# Tuning a minibinder against NusG

Our target is the bacterial transcription termination/antitermination protein NusG.

Target sequence: MGEYKFYVVQTLVGSEKRVFEAIGAKIAEETASGVEPKVRQVIMPEEKVVDIRKKKNIVRPRKILPGYIIIEMILDEETFWFINGIRGVSGFLGGKTPFTVKPQEVEYLKEMVKESEKEKPRPSVQFAKNDNVRIVDGPFANFSGEIDHVDEGKGKLRVMVSIFGRSTPVELKFYQVEKT

Starting binder: MTDEERLAAMRQQLEAEFLEMLGYLRKYLEHPGEYTREDNERFLAVRRDNVALLEEYLRFEAEVDRRRQ

Folding the sequences together gives this model.
């Protein structure tokens, strides 16, 4: 009956941060009082992305799932009205039968958020210097090359591609290549 | 199609699209070497469609509520 589950809350696009902060404040208030809060965790699926242009390095937030906030809570009349009463909340995904997310799926989202905030390297997908790859996305799609450098911290590869007899460095993300 | 039937269909589609997006994100994190350019294009398309549908759903739900007054 009083079981914590992960619910998906729909918000107006652009209101996610306000909703996230309102829920976080409620959790902090109850935790400080020593009572186990019925709303226990709030997750805003957003990553911070370094916009590396030739002359600018700007950190920008990018929403992974615009219009959605994930909340770990016990669903009852009190918590339902609390959530729905927050300005910017439109309701629960699933309406009268609220949709729930499996804990494993939530852990993936949390990992993405945590990784982007710290820019901490993830274990790479077994890409290494001198690996042969084919480019599958971007302006150099269908070209082949050799990995020159792996930046695991930023999830990027420097691939040396032979174009008109010249070896040209191309910066790519892991999903833009495949091993040959 | 009645208003209620349309709303229910939109909710079902929003749920299906949300699950599809989670599936792509899971693949990216667990199996990044198998995550293709086509996967990323599909993820971005579903995300774009989901945002549009969510906005449409909220507008229509409000309209239906107003008409019930």
């Amino acid at each position: 009956m009083g079981e914590y589950k992960f619910y998906v809350v729909q918000t107006l696009v652009g209101s996610e941060k306000r909703v996230f902060e309102a829920i976080g404040a409620k959790i902090a208030e109850e935790t400080a009082s020593g009572v186990e809060p019925k709303v226990r965790q709030v997750i805003m699926p957003e990553e911070k992305v370094v916009d590396i242009r030739k002359k600018k390095n700007i950190v920008r937030p990018r929403k992974i799932l615009p219009g959605y906030i994930i909340i770990e809570m016990i669903l009852d009349e009190e918590t339902f009205w609390f959530i729905n009463g927050i300005r910017g909340v439109s309701g629960f995904l699933g309406g009268k039968t609220p949709f729930t997310v499996k804990p494993q799926e939530v852990e993936y989202l949390k990992e993405m958020v945590k990784e982007s905030e710290k820019e901490k390297p993830r274990p790479s997908v077994q890409f290494a210097k001198n690996d042969n790859v084919r480019i599958v996305d971007g302006p150099f799609a269908n070209f082949s090359g050799e990995i020159d450098h792996v930046d695991e911290g930023k999830g990027k590869l420097r691939v040396m591609v032979s174009i008109f007899g010249r070896s040209t460095p191309v910066e790519l993300k892991f999903y833009q290549v495949e091993k040959t | 199609m009645t208003d209620e039937e349309r709303l229910a269909a939109m909710r079902q589609q929003l749920e299906a699209e949300f699950l599809e997006m989670l599936g792509y994100l899971r693949k990216y994190l667990e199996h990044p070497g198998e995550y293709t350019r086509e996967d990323n294009e599909r993820f971005l398309a579903v995300r774009r469609d989901n945002v549009a549908l969510l906005e449409e759903y909220l507008r229509f739900e409000a309209e239906v509520d107003r008409r019930r007054q």

Every structure and every verdict on binding here comes from computation, not experiment.

## R47K

Let's begin in the binder's second helix, where R47 rests against target P66. Introduced into the starting binder, our reference until something beats it, R47K is predicted to preserve binding. The lysine keeps that contact and hydrogen-bonds to the backbone of target K63, but it also approaches the target's positive R62. Perhaps the gain and the repulsion cancel. We keep the reference.

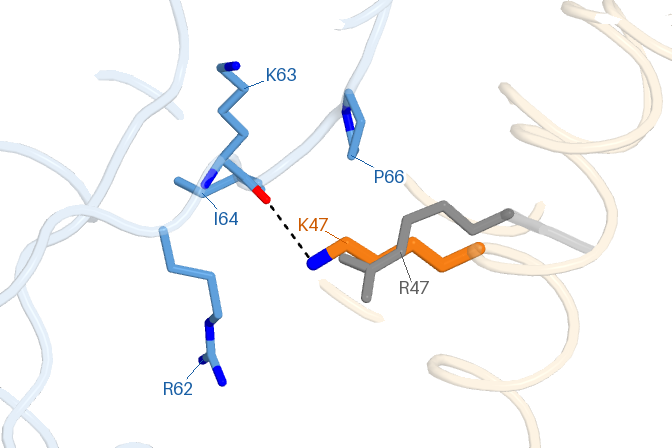
R47K near target R62, K63, I64 and P66, with the old side chain gray, the new one orange and target residues blue. Each close-up shows one of several predicted models, with close polar atoms joined by dashes; a bond that most other predictions lack is treated as absent in the text.

## L29A + L54N

Now take two leucines: L29 in helix 1 touches target Y108 and M112, and L54 in helix 2 touches target Q10, G67 and Y68. With L29A + L54N, the binder is predicted to hold NusG more avidly, and this design becomes the reference.

A29 retains only target Y108, while N54 hydrogen-bonds to target Q10. Pairing amide with amide plausibly suits that polar spot, though we can't divide the credit between the mutations.

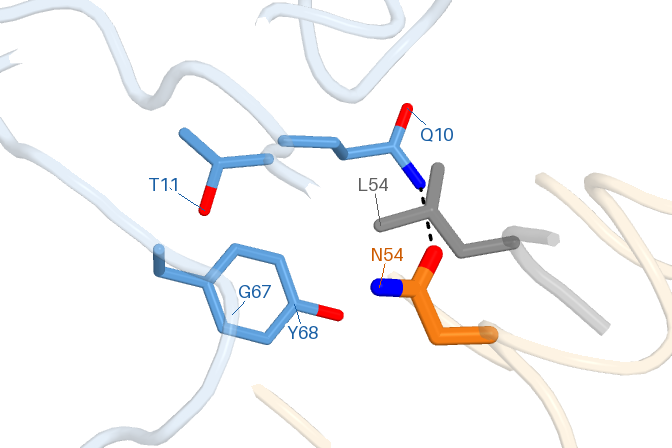
L54N beside target Q10, T11, G67 and Y68.

## R37N

R37, in helix 2, lies against target D131 and forms a salt bridge with it. The computed outcome of R37N is a less stable complex, so arginine stays. Asparagine finds no lasting partner, the binder shifts, and binder Y28 lets go of target R122. A short, neutral side chain probably can't replace arginine's reach and charge.

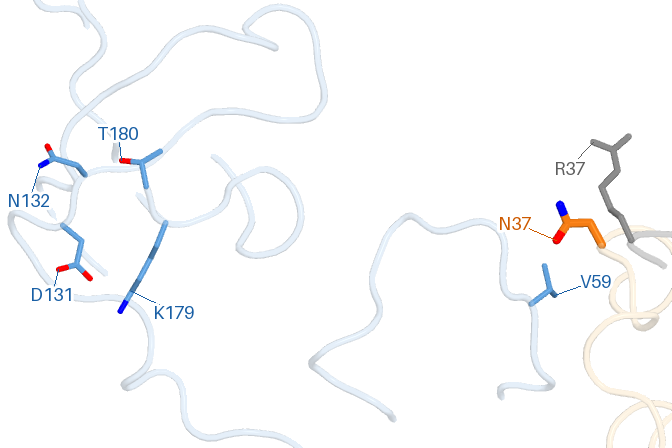
R37N with target D131, N132 and nearby residues.

## Y28N + N54Y

In the reference, Y28 of helix 1 touches and hydrogen-bonds to target R122 and E152, while N54 bonds to target Q10. Together, Y28N + N54Y are expected to loosen binding sharply, and we keep neither.

N28 only grazes target R122. Y54, however, hydrogen-bonds to target S90 and the backbone of target Q10 and T11. The loss at position 28 may outweigh those bonds, or the large ring may fit less comfortably than its contacts suggest.

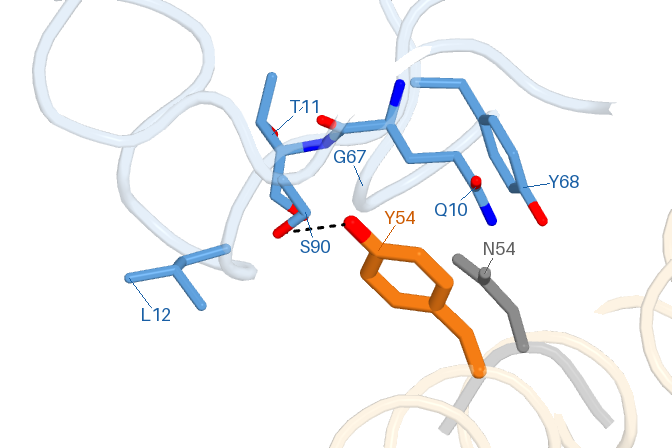
N54Y among target Q10, T11, L12, G67, Y68 and S90.

## L22K + Y57R

L22 in helix 1 leans on target L109, and Y57 in helix 2 brushes target Q10. With L22K + Y57R, the modelled binder holds on about as before, so the reference stands. In a shifted pose, K22 forms a salt bridge with target E105, and R57 hydrogen-bonds to target S90. These polar gains may just repay the lost hydrophobic contact.

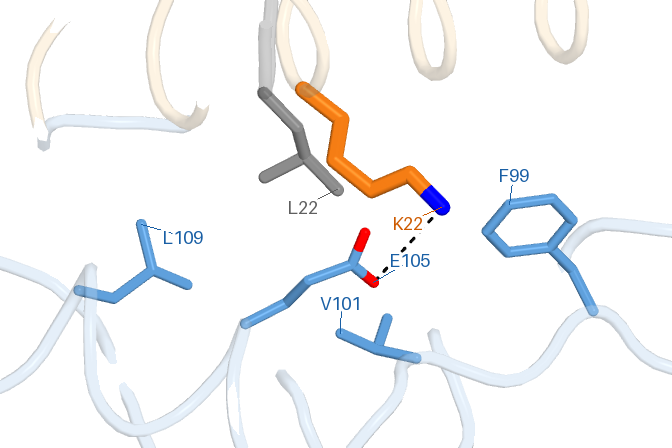
L22K near target F99, V101, E105 and L109.

## E30D

Late in helix 1, E30 sits against target Y108 and hydrogen-bonds to it. The predicted effect of E30D is to destabilize the complex, so we leave it behind. Aspartate has the same charge but is one carbon shorter, and it scarcely reaches the tyrosine. Length seems to be what matters here.

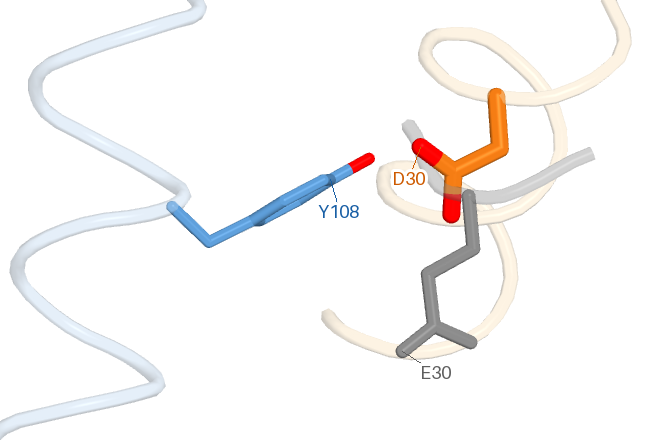
E30D beside target Y108.

## T36V + E61D

T36, in the loop between the helices, skims target A128, and E61 in helix 2 skims target S90. Built into the reference, T36V + E61D weaken predicted binding and are dropped. V36 has no stable contact, D61 just reaches target K96, and the binder repositions. Such faint contacts don't explain the result.

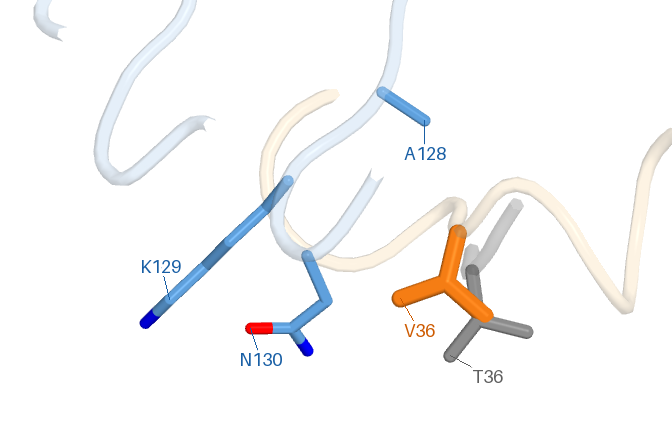
T36V near target A128, K129 and N130.

## Y35E

Next door in the loop, Y35 makes only glancing contact with target A128. With Y35E, the binder is predicted to bind far more avidly, and we have a new reference.

E35 forms a salt bridge with target R122, and its backbone hydrogen-bonds to that of target K129. The pose adjusts, bringing binder R11 onto target T97 and binder L14 onto target L93. Anchoring the loop apparently outweighs both the nearby negative charge of target E152 and the lost hydrogen bond from binder Y28 to target R122.

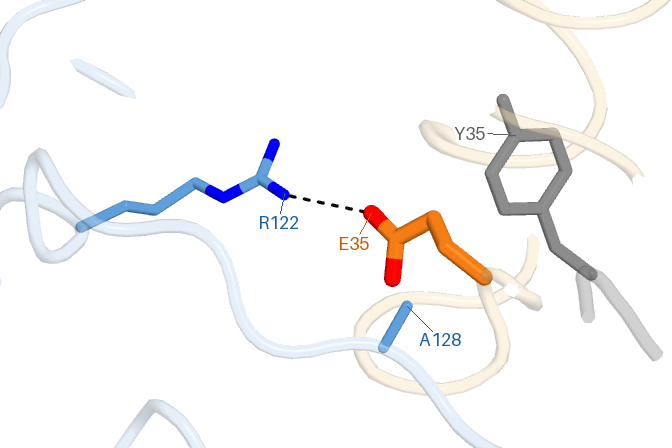
Y35E with target R122 and A128.

## T36Y

T36 now lightly touches target A128, K129 and N130. The computed outcome of T36Y is a much less stable complex, so threonine stays. The tyrosine finds no steady partner, and the binder moves, separating its R11 from target T97. A bulky ring may be incompatible with the way this loop sits.

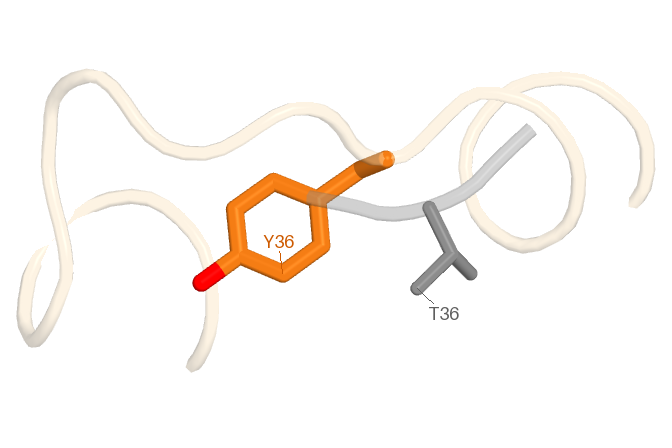
T36Y, with the old binder laid onto the new pose and no target residue close enough to draw.

## L22R + E38Y

Back to L22, which now contacts target E105 and L109, while E38 in helix 2 has no regular partner. Engineered into the reference, L22R + E38Y greatly loosen modelled binding, and we discard both.

Y38 makes no lasting contact either. R22 forms a salt bridge with target E105, but the pose shifts and binder R26 loses its own bridge to that glutamate. The arginines may compete, although the earlier design with lysine here was tolerated, and we can't rule out E38Y.

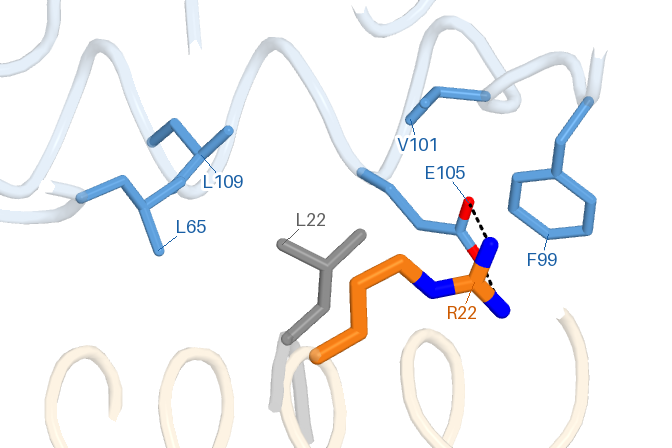
L22R among target L65, F99, V101, E105 and L109.

## L19W + E35Y

L19 in helix 1 rests on target F99, and E35 ties the loop to target R122 and K129. With L19W + E35Y, the binder is expected to bind less avidly, so the reference holds. W19 spreads across target F99, K102 and E105, while Y35 loses the loop's attachments. Given what Y35E does alone, reversing it is the likely cost.

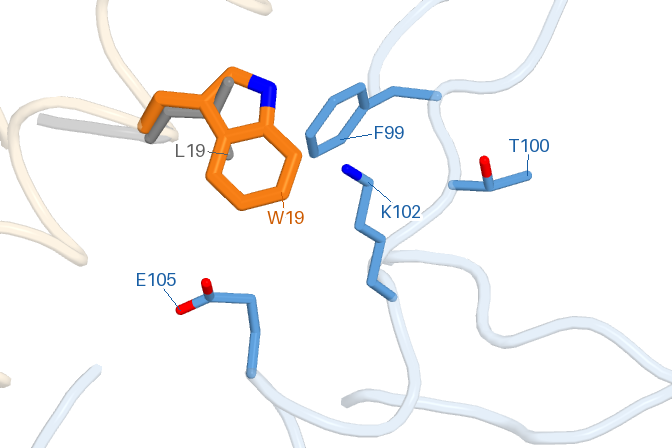
L19W beside target F99, T100, K102 and E105.

## E15L

E15, in helix 1, also lies against target F99. The predicted result of E15L is a destabilized complex, and we retain glutamate. Leucine touches target L93 as well as F99, but binder L14 loses target L93 and binder L22 loses target L109. The local gain seems to disturb packing along the helix.

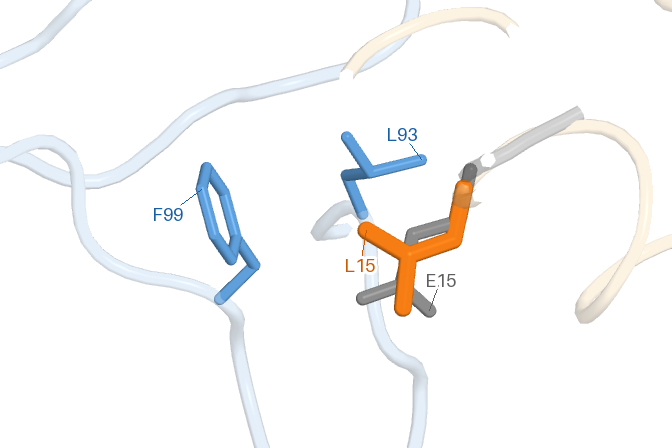
E15L near target L93 and F99, with the old binder laid onto the new pose.

## E15R + F18A

One turn from E15 and its contact with target F99, binder F18 nestles among target V8, Y68, L93 and F99. Placed in the reference, E15R + F18A are computed to loosen binding, so neither goes forward. Both new side chains touch only target F99. Removing the ring probably leaves a hydrophobic patch unfilled, though the charge reversal may contribute.

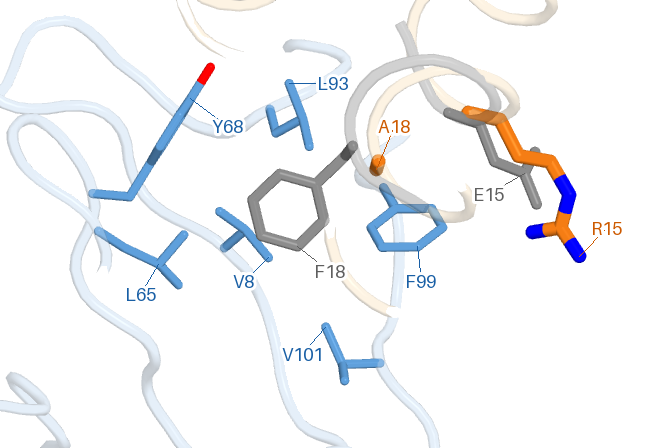
E15R + F18A with target V8, L65, Y68, L93, F99 and V101.

## E61W

E61 now lies along target G95 and K96, hydrogen-bonding to the lysine's backbone. With E61W, the binder is predicted to bind far less avidly, so glutamate stays. Tryptophan makes no persistent contact, and the pose shifts, rearranging helix 1 contacts too. This target loop appears to suit a side chain that can reach it and accept a hydrogen bond.

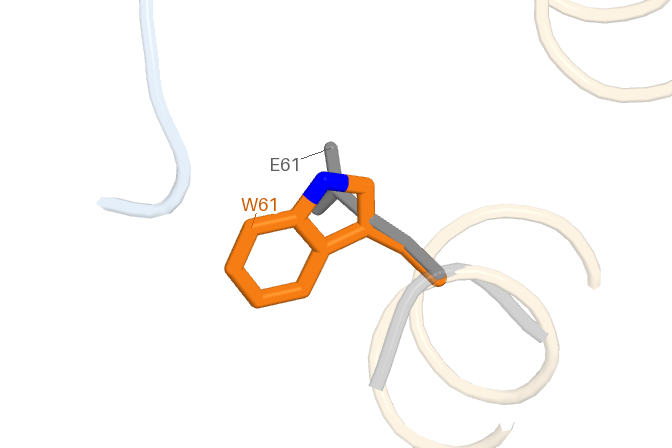
E61W, with the old binder laid onto the new pose and no target residue near enough to show.

## F43L + N50D

In helix 2, F43 grazes target I64 and L65, while N50 hydrogen-bonds to target Y68. The modelled outcome of F43L + N50D is essentially unchanged stability, and we keep the reference. L43 falls out of contact, but D50 preserves the bond. Presumably the ring contributes little, and either amide or carboxylate can partner the tyrosine.

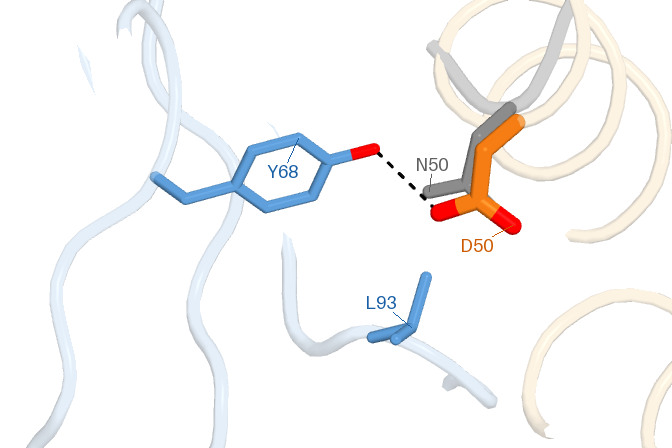
N50D beside target Y68 and L93.

## M21S + R26H

In helix 1, M21 touches target Y68, while R26 forms a salt bridge with target E105 and leans on target Y108. Added to the reference, M21S + R26H are predicted to weaken binding, and we set them aside.

Serine loses touch with NusG. Histidine keeps both partners, but a hydrogen bond replaces the salt bridge. Lost packing, weaker charge pairing or both could be responsible.

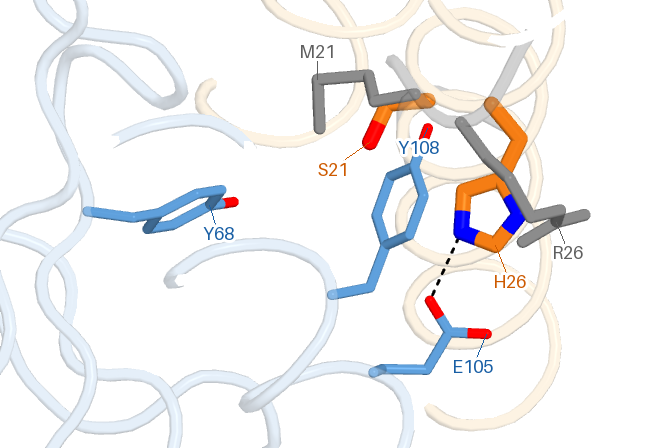
M21S + R26H with target Y68, E105 and Y108.

## A29H + E55R

A29 now contacts target M112, and E55 in helix 2 brushes target Q10. With A29H + E55R, the binder is expected to bind more avidly, and this becomes the reference.

H29 lies against target Y108, M112 and E115 and hydrogen-bonds to that glutamate. R55 has no steady contact, though binder N54 now also rests on target Q10. Histidine offers the more visible explanation, but neither mutation is tested alone.

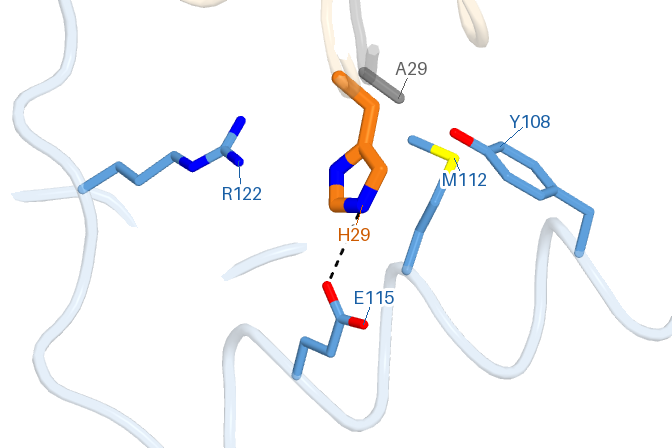
A29H among target Y108, M112, E115 and R122.

## What NusG wants from a binder

That last design is our best overall. It carries L29H + Y35E + L54N + E55R relative to the start, and it is predicted to bind far better, with a confidently modelled interface.

Final binder: MTDEERLAAMRQQLEAEFLEMLGYLRKYHEHPGEETREDNERFLAVRRDNVALNREYLRFEAEVDRRRQ

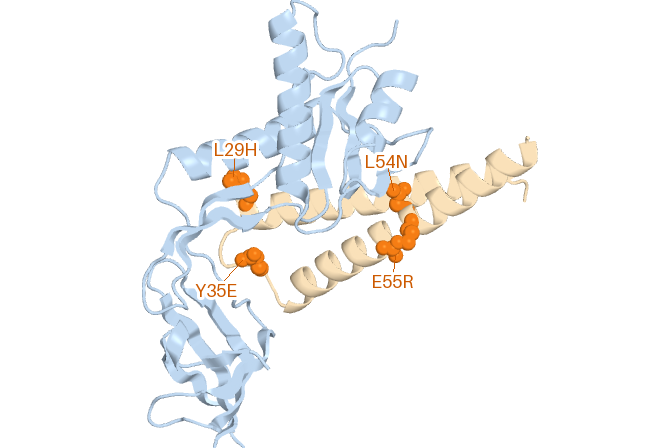
The final complex, with the target pale blue, the binder pale orange and side chains that differ from the start as orange spheres.

So what do the predictions favor? Along helix 1, they favor a hydrophobic center: aromatic F18 against target V8, Y68, L93 and F99, flanked by binder L14, L19, M21, L22 and L25. Further along come polar side chains with enough reach: positive R26 for target E105, E30 for target Y108, and probably H29 for target E115.

Around the binder's loop, they favor glutamate at 35, threonine at 36 and arginine at 37, facing target K129 through D131. Y35E is the clearest single gain, although the final model retains its backbone hydrogen bond without the salt bridge.

Along helix 2, they favor small hydrogen-bonding residues at 50 and 54, for target Y68 and Q10, and glutamate at 61 for the backbone of target K96.

They argue against bulky aromatics at binder positions 36 and 61, against shortening binder E30 or R37, and probably against removing the binder's F18 ring. And be wary of judging a mutation by its new contacts alone: several designs gain one locally, lose others elsewhere, and end with weaker predicted binding.